Designing a nanobody against a DUF86 domain-containing protein

How can a binder grip a surface that is both oily and acidic? This site on a DUF86 domain-containing protein from Cyanobacteriota mixes hydrophobic helix side chains with aspartates and an adjoining loop. Covering the hydrophobic parts displaces water, but any polar group covered along with them needs a new partner. All structures and outcomes here are computational predictions, not experimental measurements.

Target sequence: MPRDLTAYLQDILDASAAIADVMRGVSIEDYRNTRSIRSSVEREFIIIGAALRRIGDLDARLFASISNSRAIVDFRNLLAHDYGAIDDDSVFGIVYSDLIVLQAEVAELLQKLTSAN

Starting nanobody: EVQLVESGGGLVQAGGFLRLSCELRGSTFSLYYQAWFRQAPGKEREFVAGMGYSTRYAEFVKGRFTISRDNAKSTVYLQMSSLKPEDTAIYFCARRRLFIKGNGEENYDYWGRGTQVTVSS

Predicted structure:
Amino acid sequence: MPRDLTAYLQDILDASAAIADVMRGVSIEDYRNTRSIRSSVEREFIIIGAALRRIGDLDARLFASISNSRAIVDFRNLLAHDYGAIDDDSVFGIVYSDLIVLQAEVAELLQKLTSAN
Amino acid sequence: EVQLVESGGGLVQAGGFLRLSCELRGSTFSLYYQAWFRQAPGKEREFVAGMGYSTRYAEFVKGRFTISRDNAKSTVYLQMSSLKPEDTAIYFCARRRLFIKGNGEENYDYWGRGTQVTVSS
Repeated sequence: MPRDLTAYLQDILDASAAIADVMRGVSIEDYRNTRSIRSSVEREFIIIGAALRRIGDLDARLFASISNSRAIVDFRNLLAHDYGAIDDDSVFGIVYSDLIVLQAEVAELLQKLTSAN
Repeated sequence: EVQLVESGGGLVQAGGFLRLSCELRGSTFSLYYQAWFRQAPGKEREFVAGMGYSTRYAEFVKGRFTISRDNAKSTVYLQMSSLKPEDTAIYFCARRRLFIKGNGEENYDYWGRGTQVTVSS
């Protein structure tokens, strides 16, 4: 019954790459007006948030070291439980401002965990 | 415990300026949507400006106020210029979860005690 931090970190990288792919060349106006793009991004954030939550269960200090981890988990909970008002501008903003930071942090953690300390 | 602490209010003449500050105090810093509201005597509390990954201003601001933040200090600012007597109010700092849409008071989970701004003619 392996609960593997490296697997969850890899899930985050894969989902982040999927977001980057879908959002290539997408303006804020395109994002607001294109439901298929929003749905794809939201699904990937559900994956990221679930993986982050699992990481938090296994290693709270690792969870805290990942930028925006609490905010992304909160977003996943909103998507799972409350379909009400999603702030699309904030979703667009975290993709454009912080996705590369998340990818870099997670990639570094993966390298450390797999390089035998 | 999470606290929002406003400062920078005071008495100023019409046409003047003030800078309000709102410091987030608490256990763990995280990224939130932060906003300023105001309440004049006898009026309902109203949204002034907010900031997360996007920035929003109420229509009455008309470019006179600017919201900004310094993440290292966990502080959000409201730079107010061209102040009018109509801007006289208690100004409140508030915080909501980043991804919830809406500027209504009901979406904000932490509020400061407010700071008085008085603009004399």

Numbering runs sequentially along each chain, without an antibody numbering scheme. Every change is made in the binder, and each mutant is built from and compared with the current lead, initially the starting nanobody.

Problem. Binder Tyr53, in CDR2, rests against target Ser90, Gly93, Ile94, Ser97 and Asp98, and hydrogen-bonds to Asp98. What does Y53F do?

Solution. The modelled interface holds about level, and the lead stays. Phe53, lacking the hydroxyl, meets target Ile28, Asp89, Phe92 and Gly93 in a shifted pose, and binder Arg56 loses its salt bridge to target Asp87. New packing may offset the losses.

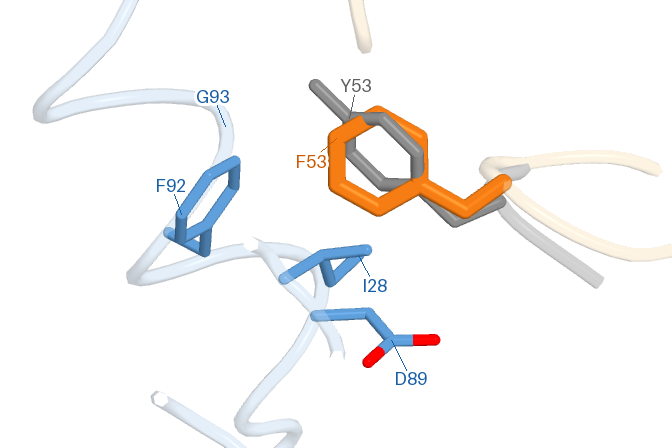
Y53F near target Ile28, Asp89, Phe92 and Gly93, with the old binder laid onto the new pose; the old side chain is gray, the new one orange and target residues blue. Dashes in these pictures mark polar contacts in a single prediction; the text follows the consensus of the predictions, so the two can differ.

Problem. In CDR3, binder Lys101 lies against target Ala85, Ile86 and Asp87, with a backbone-to-backbone hydrogen bond to Ala85. How does K101Y fare?

Solution. The calculation strongly disfavors it and gives no reliable pose. A rigid ring may suit this loop less well than a flexible, positive side chain beside an aspartate.

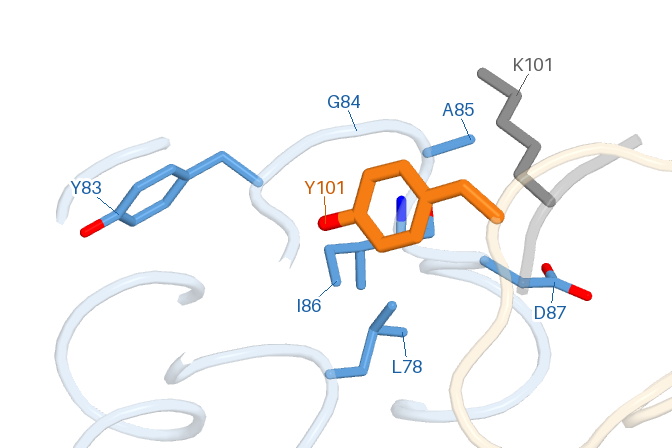
K101Y overlaid on the earlier pose, near target Ala85, Ile86 and Asp87.

Problem. Binder Phe99, also in CDR3, touches target Ala71, Phe75, Ser90, Val91 and Ile94, while its backbone bonds to that of Asp87. What follows from F99W?

Solution. The modelled interface deteriorates, and the binder cannot be placed with confidence. The larger indole may not fit between these helices.

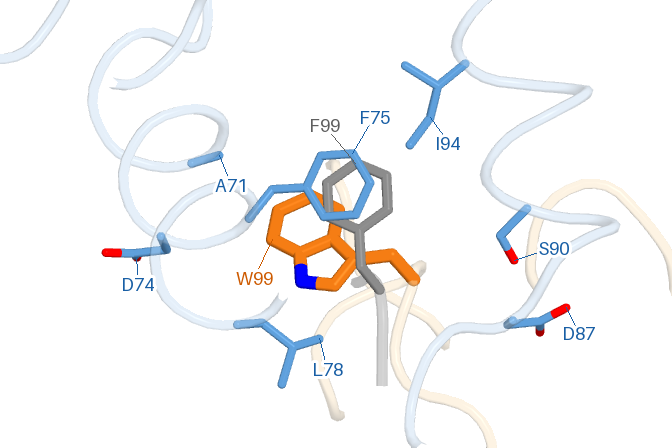
F99W with target Ala71, Phe75, Asp87, Ser90 and Ile94.

Problem. Y53N puts a small amide in place of the binder ring that spans target Ser90 to Asp98. What is the effect?

Solution. This mutant is disfavored, with no dependable pose. Asparagine can form hydrogen bonds, but probably lacks the reach and broad packing surface of tyrosine or phenylalanine.

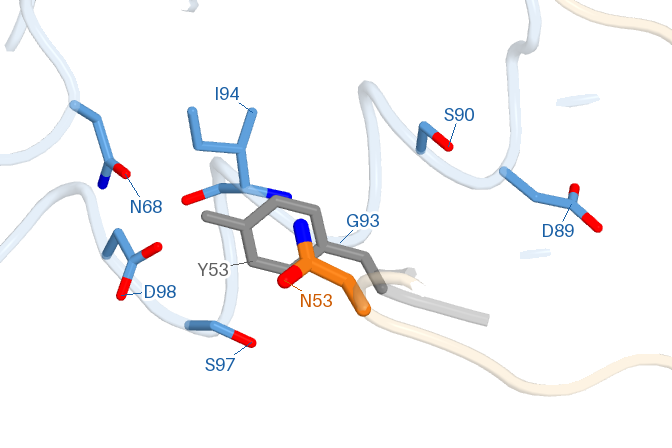
Y53N overlaid on the earlier pose, near target Ser90, Gly93, Ile94 and Asp98.

Problem. K101P replaces the binder lysine whose backbone bonds to target Ala85. How does the calculation respond?

Solution. The modelled interface deteriorates sharply, leaving the pose uncertain. Proline has no positive charge or backbone NH and restricts the chain, any of which could upset the pairing with the target loop.

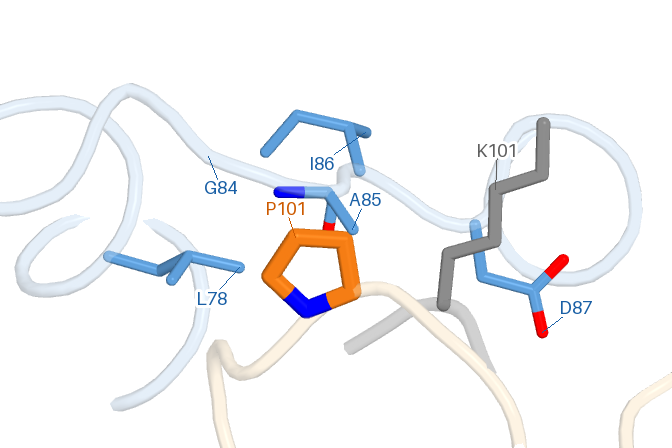
K101P overlaid on the earlier pose, near target Ala85, Ile86 and Asp87.

Problem. Binder Tyr53 hydrogen-bonds to the acidic target residue Asp98. What happens with Y53R?

Solution. The calculation disfavors the change and finds no convincing placement. Arginine could in principle pair with aspartate, but may be a poor substitute for a ring lying over target Gly93 and Ile94.

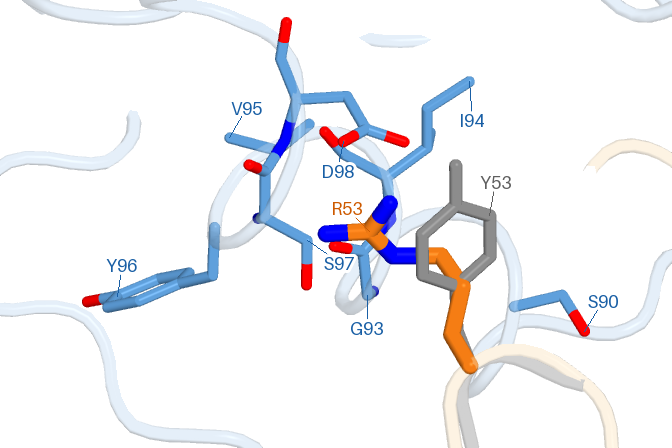
Y53R overlaid on the earlier pose, near target Gly93, Ile94, Ser97 and Asp98.

Problem. Binder Leu98, in CDR3, contacts target Ser90 and hydrogen-bonds to it through the backbone. What does L98I do?

Solution. The modelled interface improves, and this mutant becomes the current lead. Ile98 keeps the hydrogen bond, though its packing against Ser90 fades, as does that of binder Phe99 against target Ala71. These contacts do not explain the gain; branching closer to the backbone may steady the loop.

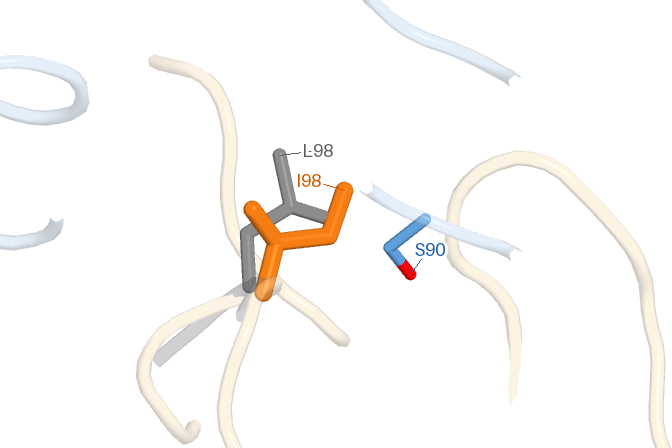
L98I beside target Ser90.

Problem. Binder Tyr53 now touches target Ser90, Gly93, Ile94 and Asp98, while binder Lys101 follows the target's Ala85 to Asp87 loop. How do Y53V and K101N fare together?

Solution. The pair is heavily disfavored and yields no trustworthy pose. Losing the ring, the charge or both could be responsible.

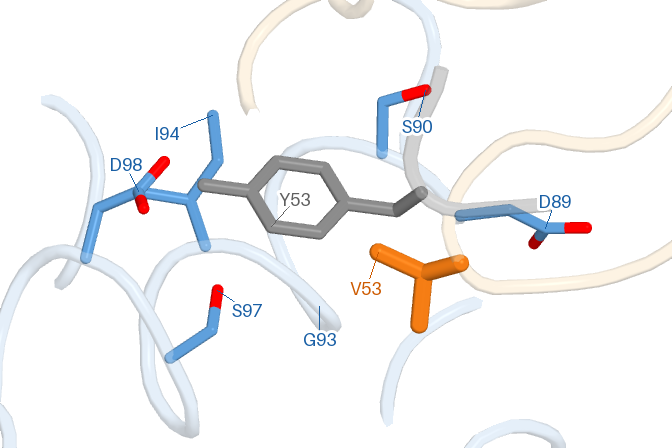
Y53V with target Ser90, Gly93, Ile94 and Asp98.

Problem. Binder Arg97, in CDR3, lies against target Asp74. What is the result of R97L?

Solution. The calculation favors it, so R97L joins L98I in the lead. Leu97 touches target Ala71 and Phe75 as well as Asp74, and binder Tyr32 gains contact with Ala71 and a hydrogen bond to Asp74. Better hydrophobic packing apparently outweighs the costs: binder Asp109 now sits near the like-charged Asp74, and binder Tyr53 loses its hold on target Gly93, Ile94 and Asp98.

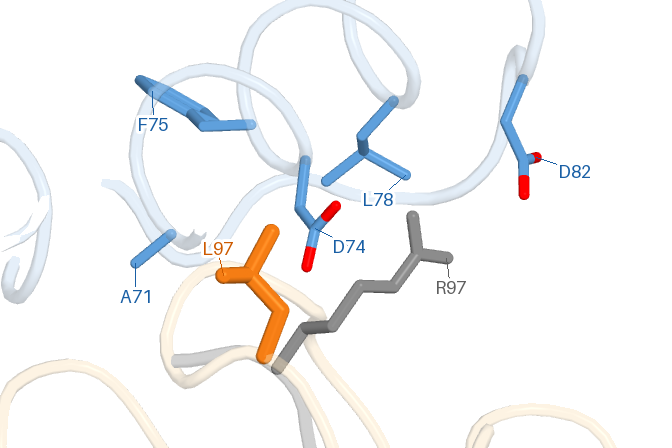
R97L with target Ala71, Asp74, Phe75 and Leu78.

Problem. In this lead, binder Lys101 touches target Ala85 and Asp87 and keeps its backbone bond to Ala85. What does K101F bring?

Solution. A large deterioration of the modelled interface follows. Phe101 makes the same contacts, so they cannot account for it. Loss of positive charge near Asp87 is a plausible cause, shared by every replacement tried here.

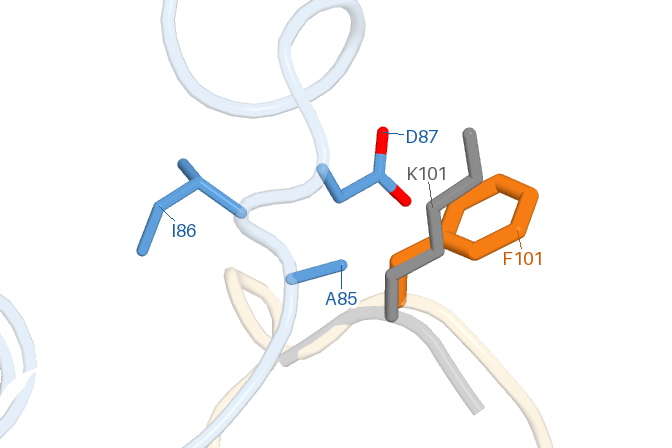
K101F with target Ala85, Ile86 and Asp87.

Problem. Binder Ile100, in CDR3, leans on target Leu78. How does I100Q compare?

Solution. The modelled interface deteriorates. Gln100 still reaches Leu78, but a polar amide is probably a poorer partner for leucine than a hydrocarbon side chain.

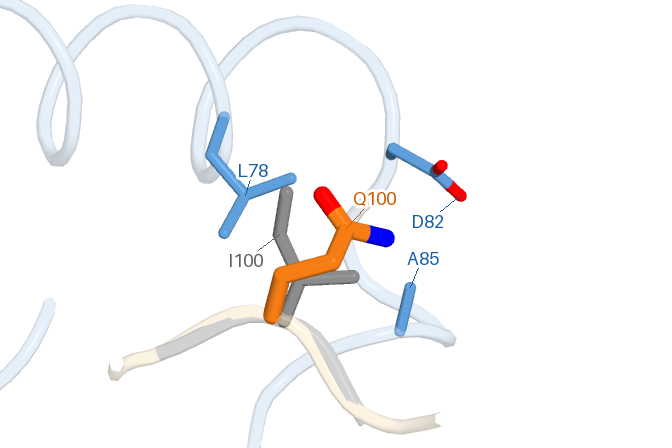
I100Q with target Leu78, Asp82 and Ala85.

Problem. Binder Phe99 now covers target Phe75, Ser90, Val91 and Ile94, with its backbone bonded to Asp87. What happens with F99S?

Solution. It is strongly disfavored. Ser99 keeps the backbone bond but packs only against Phe75, and binder Leu97 slips off target Ala71 and Phe75. The hydrogen bond to target Asn68 passes from binder Ser30 to Thr28. A hydroxyl in these oily surroundings may be costly, possibly more so than the lost bulk.

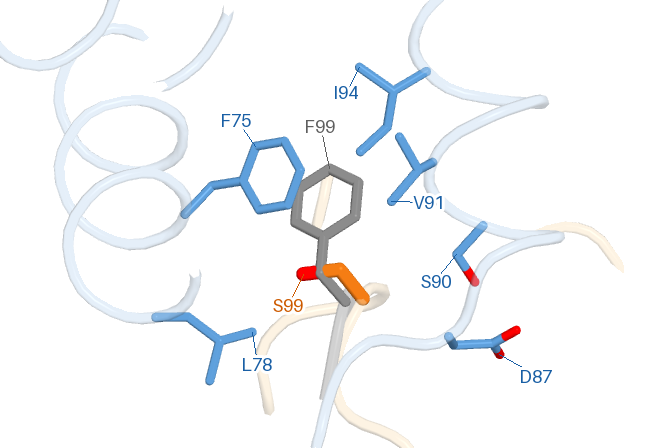
F99S with target Phe75, Asp87, Ser90, Val91 and Ile94.

Problem. Binder Ser30, in CDR1, hydrogen-bonds to target Asn68, and binder Leu97 touches target Ala71, Asp74 and Phe75. What do S30T and L97M do together?

Solution. The modelled interface deteriorates greatly. Thr30 retains the bond, while Met97 trades Ala71 and Phe75 for target Leu78. Binder Tyr32 loses its bond to Asp74 and binder Ile100 leaves Leu78, though binder Tyr53 regains some contacts. Disturbed CDR3 packing is a possible cause, but neither change is tested alone.

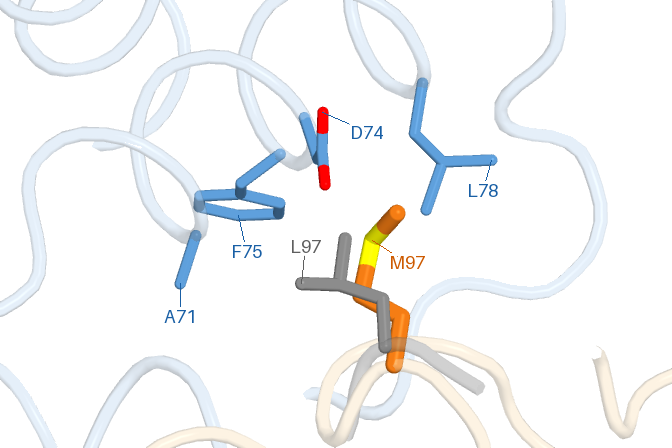
L97M with target Ala71, Asp74, Phe75 and Leu78.

Problem. Binder Leu97 and Phe99 both contact target Phe75. How does the combination of L97Q and F99H fare?

Solution. The calculation strongly disfavors it and settles on no reliable pose. Both changes bring polar groups to a hydrophobic patch, a likely penalty that cannot be divided between them.

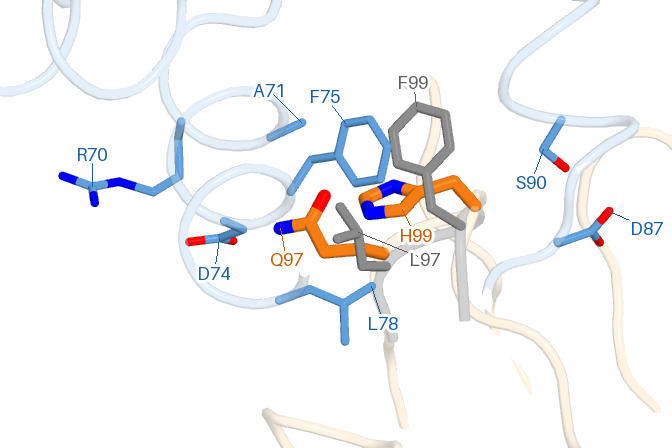
L97Q and F99H overlaid on the earlier pose, near target Ala71, Asp74, Phe75 and Ser90.

Problem. S30W replaces the binder serine bonded to target Asn68, and L97N replaces the binder leucine over target Ala71, Asp74 and Phe75. What results?

Solution. The modelled interface deteriorates severely, and the placement is uncertain. Tryptophan may crowd the area around Asn68, asparagine may cover the helix poorly, or both.

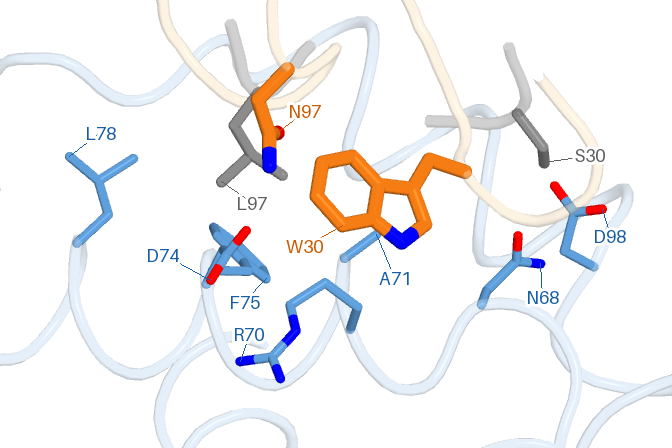
S30W and L97N with target Asn68, Ala71, Asp74 and Phe75.

Problem. Binder Leu31, in CDR1, nestles against target Asn68, Ala71 and Ile94. What does L31S do?

Solution. This mutant is heavily disfavored, without a credible pose. Serine is probably too small and polar to bridge Ala71 and Ile94 as leucine does.

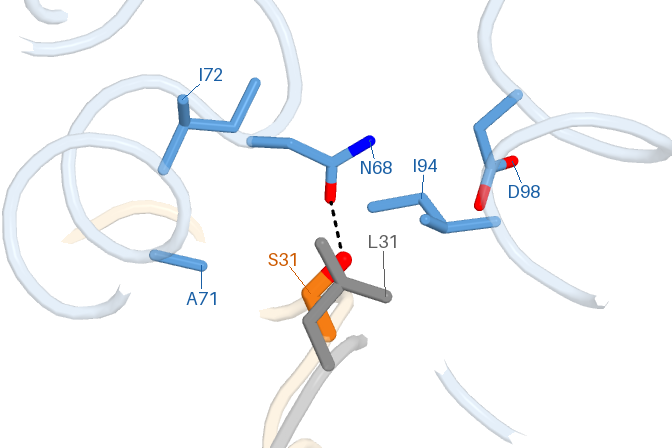
L31S with target Asn68, Ala71, Ile72 and Ile94.

Problem. L97S alters only the binder leucine that meets target Ala71, Asp74 and Phe75. How does it fare?

Solution. Here too the modelled interface deteriorates sharply, with no dependable pose. Serine offers neither leucine's hydrophobic bulk nor the long stem and charge of the original arginine, which may explain the result.

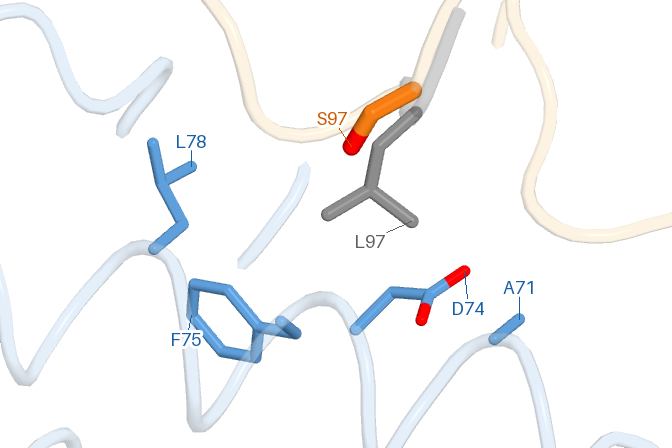
L97S with target Ala71, Asp74, Phe75 and Leu78.

Problem. What happens when S30E replaces the binder serine that hydrogen-bonds to target Asn68?

Solution. The calculation disfavors it. Glu30 only grazes target Asn68, Ala71 and Asp98. The hydrogen bond is gone, but the greater difficulty may be a longer, negative side chain near Asp98.

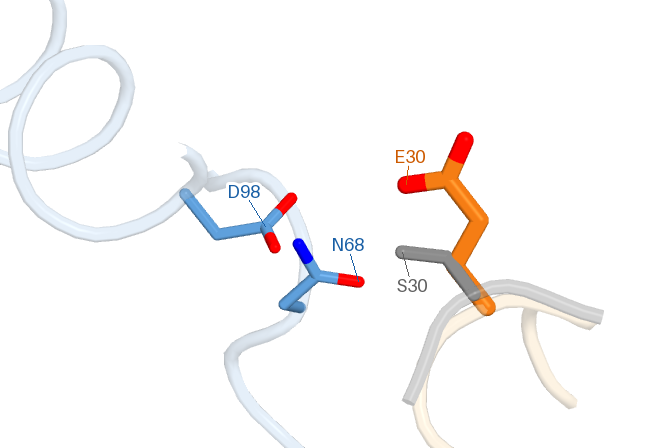
S30E with target Asn68 and Asp98.

Problem. Binder Ser30 bonds to target Asn68, while binder Phe99 contacts target Phe75, Ser90, Val91 and Ile94 and pairs with the Asp87 backbone. What do S30G and F99A do together?

Solution. The modelled interface improves, and the pair enters the lead. Gly30 makes only glancing contact, and binder Thr28 takes over the bond to Asn68. Ala99 keeps Phe75 and the backbone bond. Binder Leu31 gains target Ile72 and Phe75, while binder Leu97 loses target Ala71. The smaller residues may let CDR1 settle closer, and alanine avoids the hydroxyl of F99S, but neither change can be credited alone.

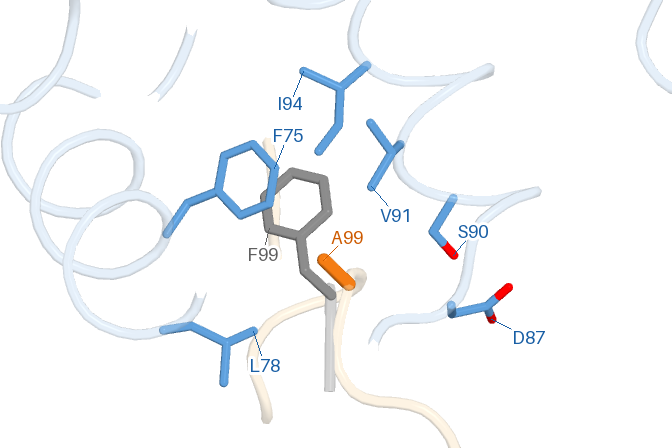
F99A with target Phe75, Asp87, Ser90, Val91 and Ile94.

The best design overall carries S30G, R97L, L98I and F99A. The calculation favors it far above the starting nanobody, and its interface is predicted with confidence.

Final nanobody: EVQLVESGGGLVQAGGFLRLSCELRGSTFGLYYQAWFRQAPGKEREFVAGMGYSTRYAEFVKGRFTISRDNAKSTVYLQMSSLKPEDTAIYFCARRLIAIKGNGEENYDYWGRGTQVTVSS

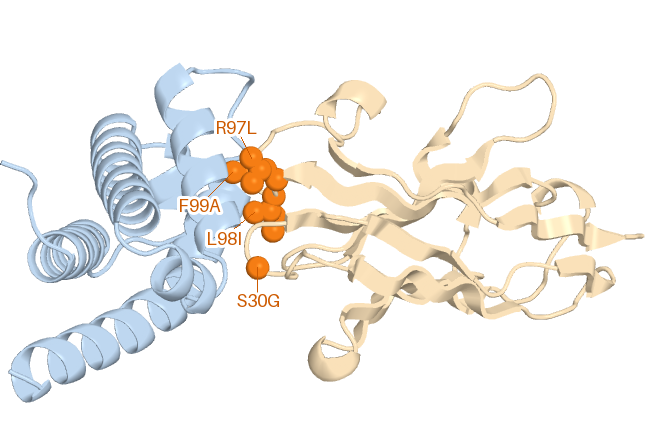
The whole final complex, with the target pale blue, the binder pale orange and side chains that differ from the start as orange spheres.

What does this target want from a binder? The predictions favor hydrophobic cover for its helices: binder Leu31 against target Ala71, Ile72, Phe75 and Ile94, binder Leu97 against Phe75 and Leu78, and binder Ile100 against Leu78. They also favor an aromatic ring at binder position 53, where tyrosine ends up over target Gly93 and Ile94 and hydrogen-bonded to Ser97 and Asp98.

Backbone hydrogen bonds fasten binder positions 98, 99 and 101 to target Ser90, Asp87 and Ala85, respectively. The preferred side chains there are isoleucine at 98, alanine at 99 when accompanied by glycine at 30, and lysine at 101. Binder Thr28 and Tyr32 supply polar partners for target Asn68 and Asp74.

The predictions argue against serine at binder positions 31, 97 and 99, glutamine at 100, tryptophan at 99, glutamate at 30, asparagine or arginine at 53, and an aromatic residue or proline at 101.